# Side-chain swaps in a nanobody against a Halobaculum protein

The target is the halobacterial output domain-containing protein from Halobaculum.

Target sequence: MADGSDEDGSCGDDEIAHAQYDWSSTAPSIAVVETLALAFGREAATLEPLFDAVDPDALDAFFQSESVTESATEVVVTFTVAGRRVTVRGGGGVLVRSNSDDE

Starting nanobody, numbered sequentially along the chain: EVQLVESGGGLVQPGGSLRLSCTTSTSILSIYLVGWYRQAPGKQRELVASIMSGGMEAYADSMKGRFTISRDNARNTVFLEMNNLTTEDTAVYYCNAILREYDYERESYWGQGTQVTVSS

The predicted pose of the binder on its target:
Amino acid sequence: MADGSDEDGSCGDDEIAHAQYDWSSTAPSIAVVETLALAFGREAATLEPLFDAVDPDALDAFFQSESVTESATEVVVTFTVAGRRVTVRGGGGVLVRSNSDDE
Amino acid sequence: EVQLVESGGGLVQPGGSLRLSCTTSTSILSIYLVGWYRQAPGKQRELVASIMSGGMEAYADSMKGRFTISRDNARNTVFLEMNNLTTEDTAVYYCNAILREYDYERESYWGQGTQVTVSS
Repeated sequence: MADGSDEDGSCGDDEIAHAQYDWSSTAPSIAVVETLALAFGREAATLEPLFDAVDPDALDAFFQSESVTESATEVVVTFTVAGRRVTVRGGGGVLVRSNSDDE
Repeated sequence: EVQLVESGGGLVQPGGSLRLSCTTSTSILSIYLVGWYRQAPGKQRELVASIMSGGMEAYADSMKGRFTISRDNARNTVFLEMNNLTTEDTAVYYCNAILREYDYERESYWGQGTQVTVSS
């Protein structure tokens, strides 16, 4: 059914796209580009340059570290790309939400 | 060779706050990842928060909403603000830095740790 990961808050962010990946078979940097492609309705190649600005290699290195892979608690990474809020979870979830910007 | 110096630990009452600092001996711009880890007696070292060269921030889910990582590039310093502390947060807190490398080796450096004790 719809969104199983809502936070109860006074002001909600709108989810645009959510996808589940297996980090053993897909790099987090690739997963982010693919999920952004879903959110924008555009080809992944058009979104890669926007993501390069936040150092995708650092994201992959982070998830490869032993401290993260052996962590008992799920880790959560958040950042903004192209005006969208992106959340990447250690369990494979990638979530793209709209920012609350009024443009 | 990089040195990391942690400070800001101490004794605090439940519900209190502390701000930890990690100062690096090299430019923060050459550092790929800086992370805060903690280890309580008898437990494994666990990630608390990390900040990446591109500005992305990571948190262990159990720390969500209580801890904030940030950096001051001009002072070569990374901060961990810890709020609403409980006795379960009692641990030695360590700073770890991973440097950018073009080669097959990434250098990882640890500080000596700073004790945080949450007790009435």

Every structure and binding outcome described here comes from computational prediction rather than measurement.

## 1. Tyr32His and Ser53Val

In the starting binder, Tyr32 of CDR1 hydrogen-bonds to the backbone of target Asp57 and Ala58 and rests against both and Ala61. Binder Ser53, in CDR2, hydrogen-bonds to target Asp55.

The double swap ranks far worse, so the starting design remains the current lead. The model cannot place the variant reliably. Valine lacks serine's hydroxyl and histidine has a shorter reach than tyrosine, so either could be responsible.

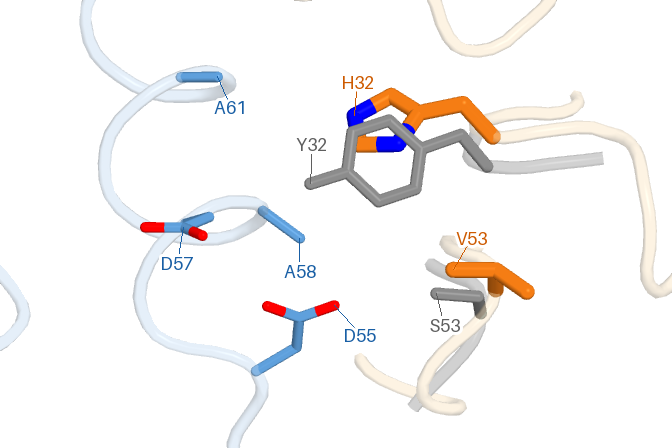
Tyr32His and Ser53Val near target Asp55, Asp57, Ala58 and Ala61, with old side chains gray, new ones orange and target residues blue. Each close-up shows one of several predicted models, with close polar atoms joined by dashes; the discussion ignores those that don't recur across predictions.

## 2. Ser50Asp, Met56Lys and Arg100Ile

In the binder's CDR2, Ser50 touches target Phe62, and Met56 lies against target Val54, Leu59, Val77 and Phe79. Arg100 of CDR3 forms a salt bridge with target Asp55.

This design is a much poorer predicted binder and is dropped. Its position on the target is uncertain. Placing two charges against hydrophobic surface is plausibly costly, although that cannot be separated from removing the salt bridge.

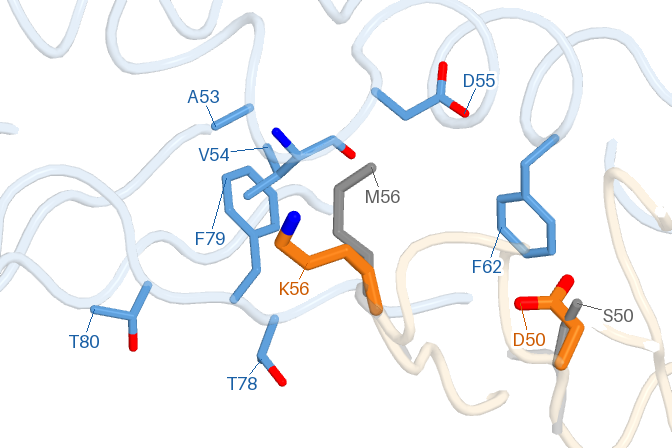
Met56Lys and Ser50Asp, laid onto the earlier pose, near target Val54, Phe62 and Phe79.

## 3. Ala58Ile

Binder Ala58, in CDR2, sets its methyl group against target Phe62 and Val77. Swapping it for isoleucine is predicted to weaken binding, and alanine stays.

Isoleucine reaches the same residues, but the binder shifts. Its framework gains hydrogen bonds to target Ser71, Ala72 and Thr73, while CDR2 loses a backbone hydrogen bond to target Thr78 and some hydrophobic contact. The larger side chain appears to push CDR2 out of place.

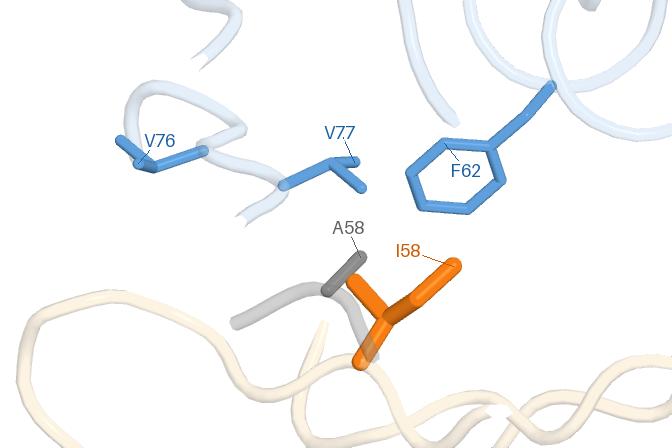
Ala58Ile beside target Phe62, Val76 and Val77.

## 4. Tyr32Phe, Gly54Thr and Glu57Tyr

Binder Tyr32 hydrogen-bonds to the target helix at Asp57 and Ala58. In CDR2, Gly54 grazes target Val54 and Asp55, and Glu57 pairs its backbone with that of target Thr78.

By the model, the result is far less likely to bind, and none of the swaps is kept. No dependable arrangement emerges. Threonine may crowd the loop or restrict a shape that glycine allows, but this design does not isolate it.

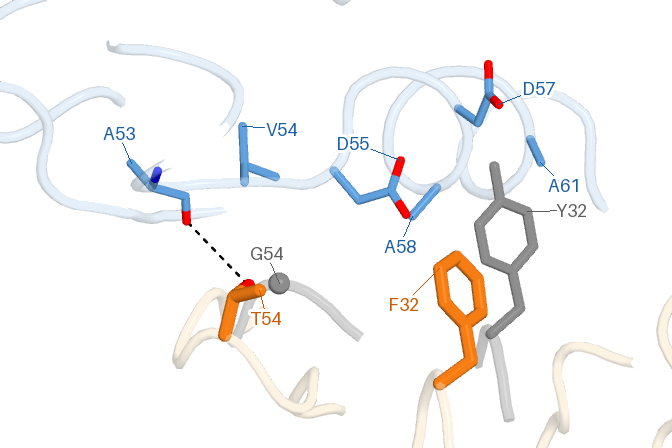
Tyr32Phe and Gly54Thr near target Val54, Asp55, Asp57 and Ala58.

## 5. Gly55Asn

Binder Gly55, in CDR2, has no consistent contact with the target. With asparagine there, the design ranks better and becomes the current lead.

Asn55 only brushes target Thr78 and Phe79. Meanwhile, binder Tyr32 loses its packing against target Asp57 and Ala61, and binder Ser50 leaves target Phe62. These contacts do not explain the gain; an effect on loop shape is possible.

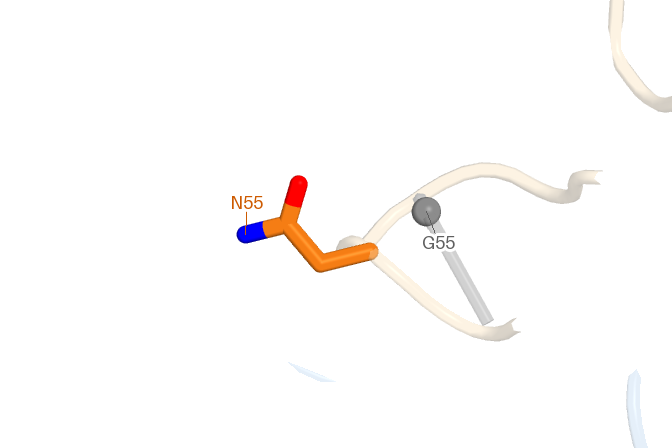
Gly55Asn, with no target residue close enough to be drawn.

## 6. Tyr32Leu

In the current lead, Tyr32 hydrogen-bonds to the backbone of target Asp57 and Ala58 and leans on the latter. Leucine leaves predicted binding about the same and is not adopted.

Leu32 lies against both target residues without the hydrogen bonds. This suggests that nonpolar contact with the helix can stand in for them.

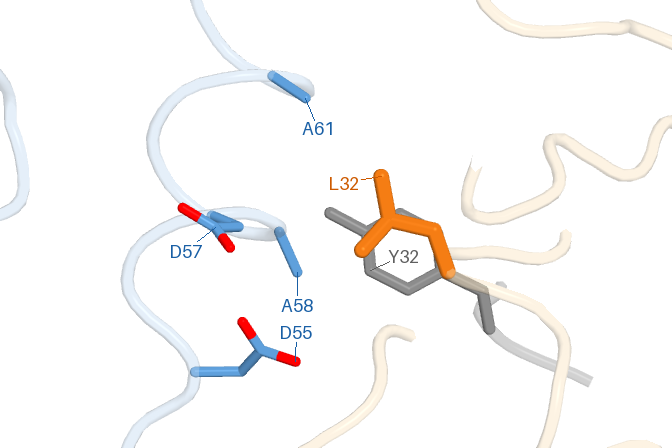
Tyr32Leu beside target Asp55, Asp57, Ala58 and Ala61.

## 7. Arg106Ile

Binder Arg106, in CDR3, makes only glancing contact with target Ala61. The swap to isoleucine is expected to reduce affinity, so arginine is retained.

Ile106 has no lasting target contact, and the small packing changes elsewhere offer no clear cause. Arginine's positive charge may suit this acidic target, or its side chain may support CDR3.

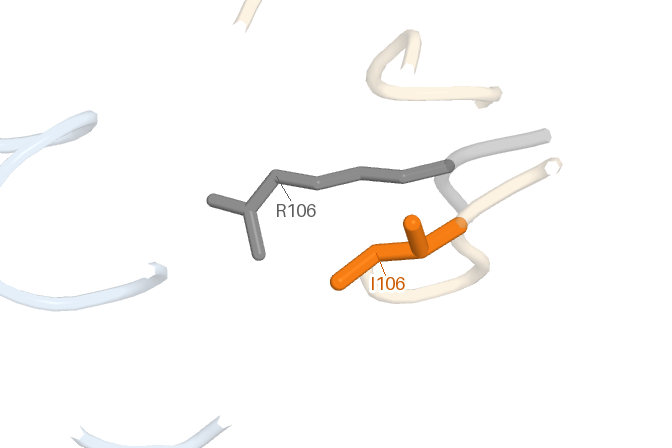
Arg106Ile, with the old binder laid onto the new pose and no target residue near enough to be drawn.

## 8. Arg100Gln

Binder Arg100 forms a salt bridge with Asp55 in a target loop. Replacing it with neutral glutamine leaves the ranking essentially unchanged, and the current lead stands.

Gln100 does not engage the target consistently. The salt bridge therefore seems to contribute little, perhaps because water competes well for both charges.

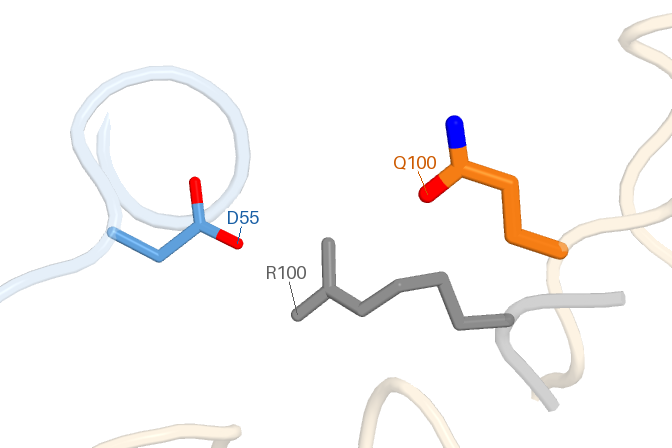
Arg100Gln near target Asp55.

## 9. Glu57Val

Binder Glu57 shares a backbone hydrogen bond with Thr78 in a target strand. The valine design is about as likely to bind, by the model, and is not carried forward.

Val57 keeps the same bond. Because the interaction runs through the main chain, it probably has no need for glutamate's side chain.

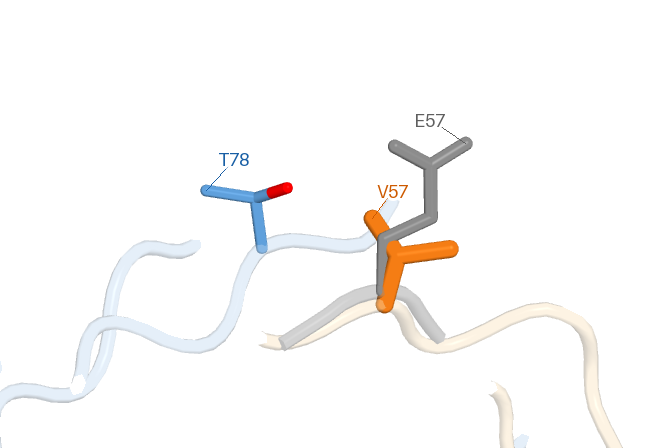
Glu57Val beside target Thr78.

## 10. Ser53Thr, Gly54Ile and Ala58Met

All three swaps enlarge CDR2 residues. In the current lead, Ser53 lightly touches target Asp55, Gly54 skims target Ala53, and binder Ala58 sits against target Phe62 and Val77.

Together they are predicted to weaken binding greatly, and they are discarded. The model settles on no trustworthy complex. Crowding is a reasonable inference, in line with Ala58Ile, but no single swap can be blamed.

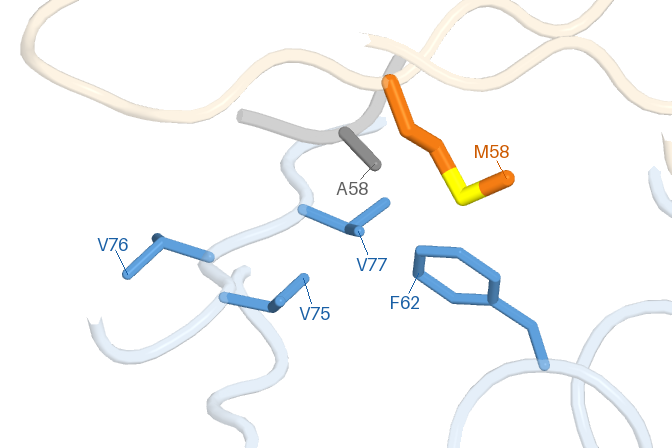
Ala58Met beside target Phe62, Val75, Val76 and Val77.

## 11. Ala58Leu

This swap alters only binder Ala58, at its contact with target Phe62 and Val77. The design ranks far worse than the current lead, which keeps alanine.

Leucine touches both residues, but the binder moves, gaining the same framework hydrogen bonds as in design 3. Binder Leu47, Met52 and Met56 lose contact with target Phe62, Val77 and Leu59, respectively. The site apparently lacks room for a large side chain, even a hydrophobic one.

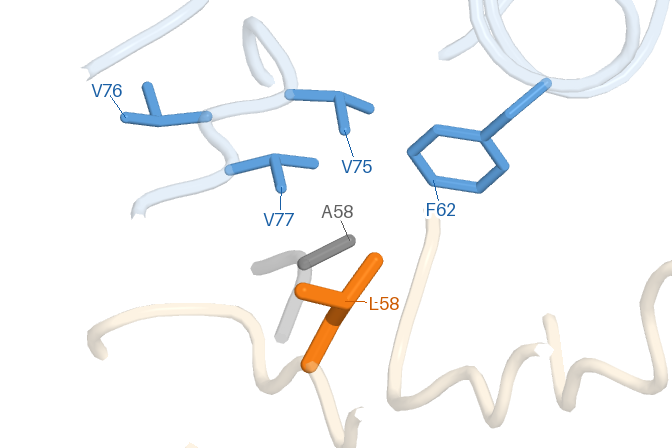
Ala58Leu beside target Phe62, Val75, Val76 and Val77.

## 12. Tyr32Phe

Binder Tyr32 hydrogen-bonds to the backbone of target Asp57 and Ala58, and phenylalanine removes only its hydroxyl. Expected affinity is about the same, so the current lead is unchanged.

Phe32 covers target Asp57, Ala58 and Ala61. As with leucine, packing seems to compensate for the missing bonds. The large drop in design 4 thus probably involves its other swaps.

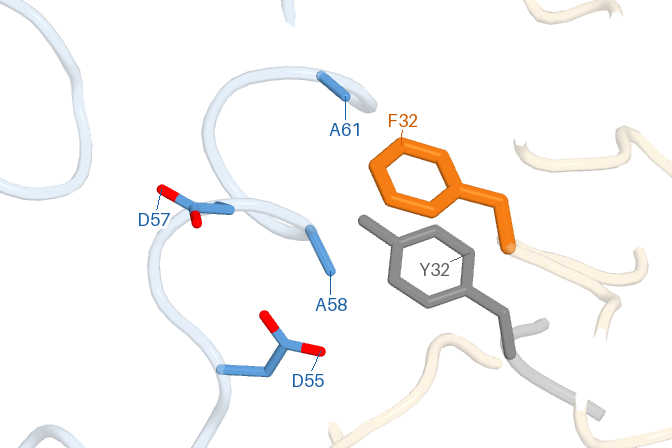
Tyr32Phe beside target Asp55, Asp57, Ala58 and Ala61.

## 13. Tyr32Phe and Met52Leu

The same swap of binder Tyr32, beside target Asp57 and Ala58, is now paired with one at Met52, a CDR2 residue touching target Phe62 and Val77. This design is a better predicted binder and takes over as the current lead.

Phe32 again covers target Asp57, Ala58 and Ala61, while Leu52 nestles against target Ala58, Leu59 and Phe62. Since Tyr32Phe alone makes little difference, the gain points to Met52Leu, at least in this pairing. Branched, less flexible leucine may fit the helix face better than methionine.

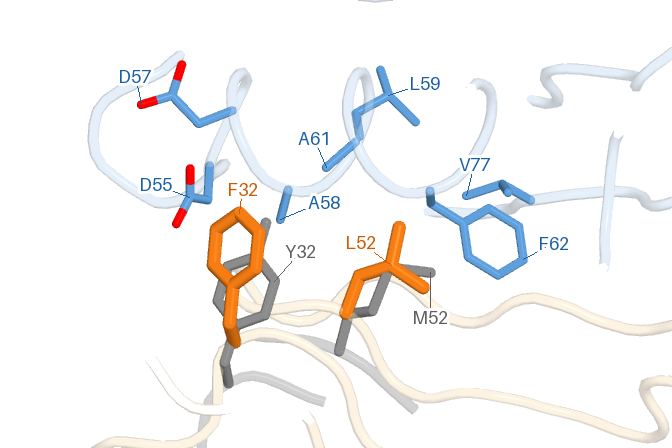
Tyr32Phe and Met52Leu near target Asp57, Ala58, Leu59, Ala61 and Phe62.

## 14. Phe32Trp, Glu57Leu and Glu101Leu

Binder Phe32 rests on target Asp57, Ala58 and Ala61, and binder Glu57 pairs with the backbone of target Thr78. Glu101, in CDR3, has no regular target contact.

The combination is expected to enhance affinity, and all three swaps enter the current lead. Trp32 keeps the helix contacts and adds a hydrogen bond to target Asp55. Leu57 preserves the backbone bond, and Leu101 still has no regular partner. Some packing elsewhere is lost, including binder Leu52 against target Leu59. The indole hydrogen bond may help, as may removing two negative charges when facing an acidic target, but their effects are not separated.

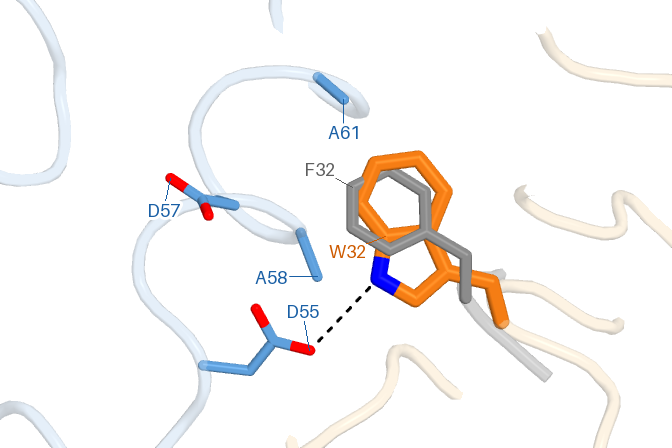
Phe32Trp beside target Asp55, Asp57, Ala58 and Ala61.

## 15. Gly54Val and Ala58Ile

Binder Gly54 grazes target Ala53, Val54 and Asp55, while binder Ala58 touches target Phe62. Enlarging both gives a much poorer predicted binder, which is set aside.

Binder Val54 makes no stable contact, and Ile58 reaches target Phe62 and Val77. Binder Trp32 loses its hydrogen bond to target Asp55, and framework Tyr37 loses packing against target Ser67. Bulk at position 58 again seems to disturb distant contacts, although valine may contribute.

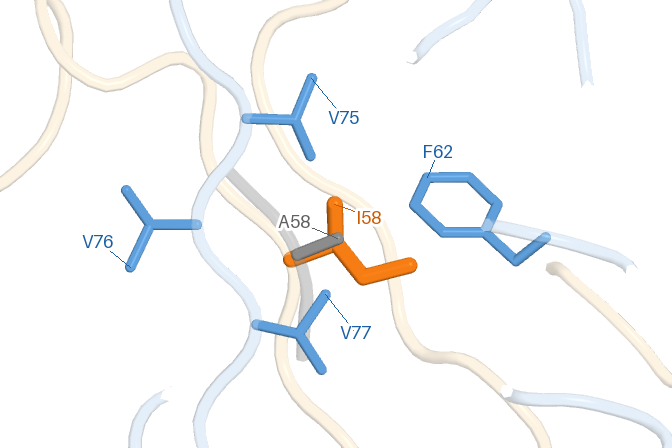
Ala58Ile near target Phe62, Val75, Val76 and Val77.

## 16. Leu52Tyr

Binder Leu52 lies against target Ala58 and Phe62. With tyrosine there, the design is less likely to bind, by the model, so leucine stays.

Tyr52 contacts target Asp55 and Ala58 but not Phe62. Binder Leu33 and Ser50 pick up that phenylalanine as Leu47 loses it, and hydrogen bonds from binder Tyr37 to target Ser67 and binder Ser53 to target Asp55 disappear. The ring is probably too large for leucine's place.

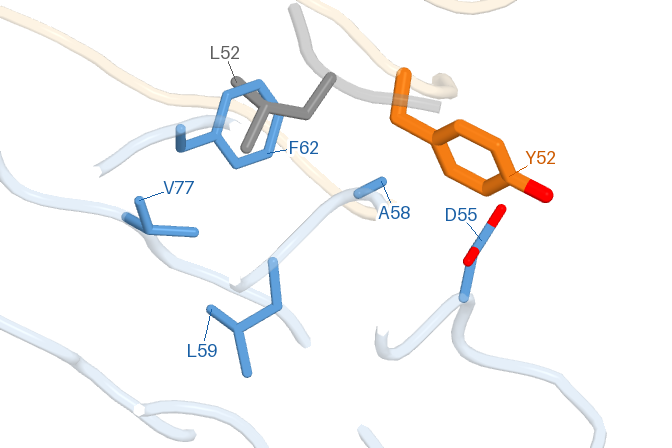
Leu52Tyr among target Asp55, Ala58, Leu59, Phe62 and Val77.

## 17. Leu52Asp and Gly54Asn

Binder Leu52 contacts target Ala58 and Phe62, and binder Gly54 brushes target residues Ala53 to Asp55. The two polar replacements rank worse, and neither is kept.

Asp52 still touches target Ala58, but it leaves Phe62 and sits near the like charge of target Asp55. Asn54 keeps glycine's faint contacts, while the same hydrogen bonds vanish as in design 16. Repulsion and lost hydrophobic contact are likely causes, though Gly54Asn may share responsibility.

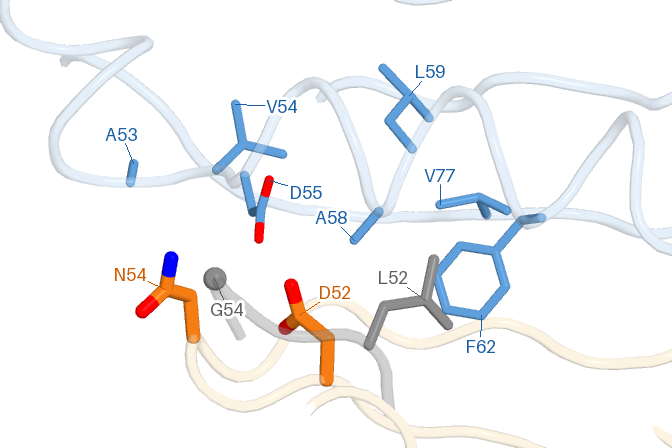
Leu52Asp and Gly54Asn near target Ala53, Val54, Asp55, Ala58 and Phe62.

## The final design and what the target favors

Design 14 is the best overall and ranks far better than the start. Relative to the starting nanobody, it carries Tyr32Trp, Met52Leu, Gly55Asn, Glu57Leu and Glu101Leu.

Final sequence: EVQLVESGGGLVQPGGSLRLSCTTSTSILSIWLVGWYRQAPGKQRELVASILSGNMLAYADSMKGRFTISRDNARNTVFLEMNNLTTEDTAVYYCNAILRLYDYERESYWGQGTQVTVSS

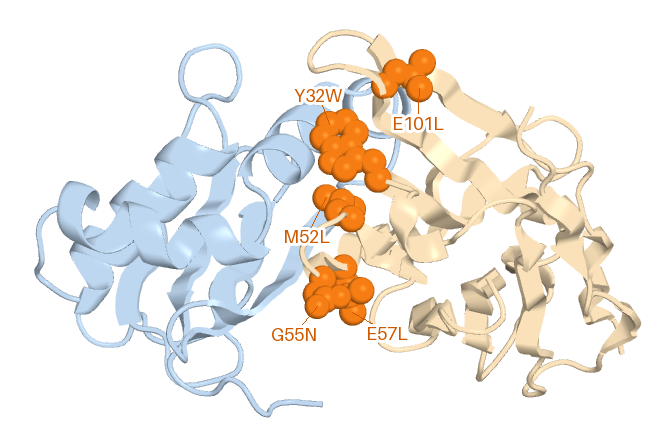
The final complex, with the target pale blue, the binder pale orange and side chains that differ from the start as orange spheres.

The predictions favor a binder that covers the hydrophobic surface around target Phe62 with Leu47, Leu52 and a small Ala58, while its Met56 reaches target Val54, Leu59 and Phe79. Binder positions 57, 59 and 61 pair by backbone with target Thr78, Val76 and Glu74, and position 57 accepts glutamate, valine or leucine. Binder Asp61 adds a salt bridge to target Arg89, and binder Tyr37 a hydrogen bond to target Ser67.

Binder position 32 suits a sizeable hydrophobic or aromatic side chain against the helix. In the best design this is tryptophan, which joins binder Ser53 in hydrogen-bonding to target Asp55. The binder's Asn55 and Arg106 are favored for reasons the contacts leave unclear, whereas its Arg100 salt bridge appears dispensable.

The predictions most clearly disfavor bulk at binder position 58, and they also disfavor tyrosine at 52. On the weaker evidence of combined swaps, they argue against replacing binder Gly54 or placing charges at positions 50, 52 and 56, which face the target's hydrophobic surface.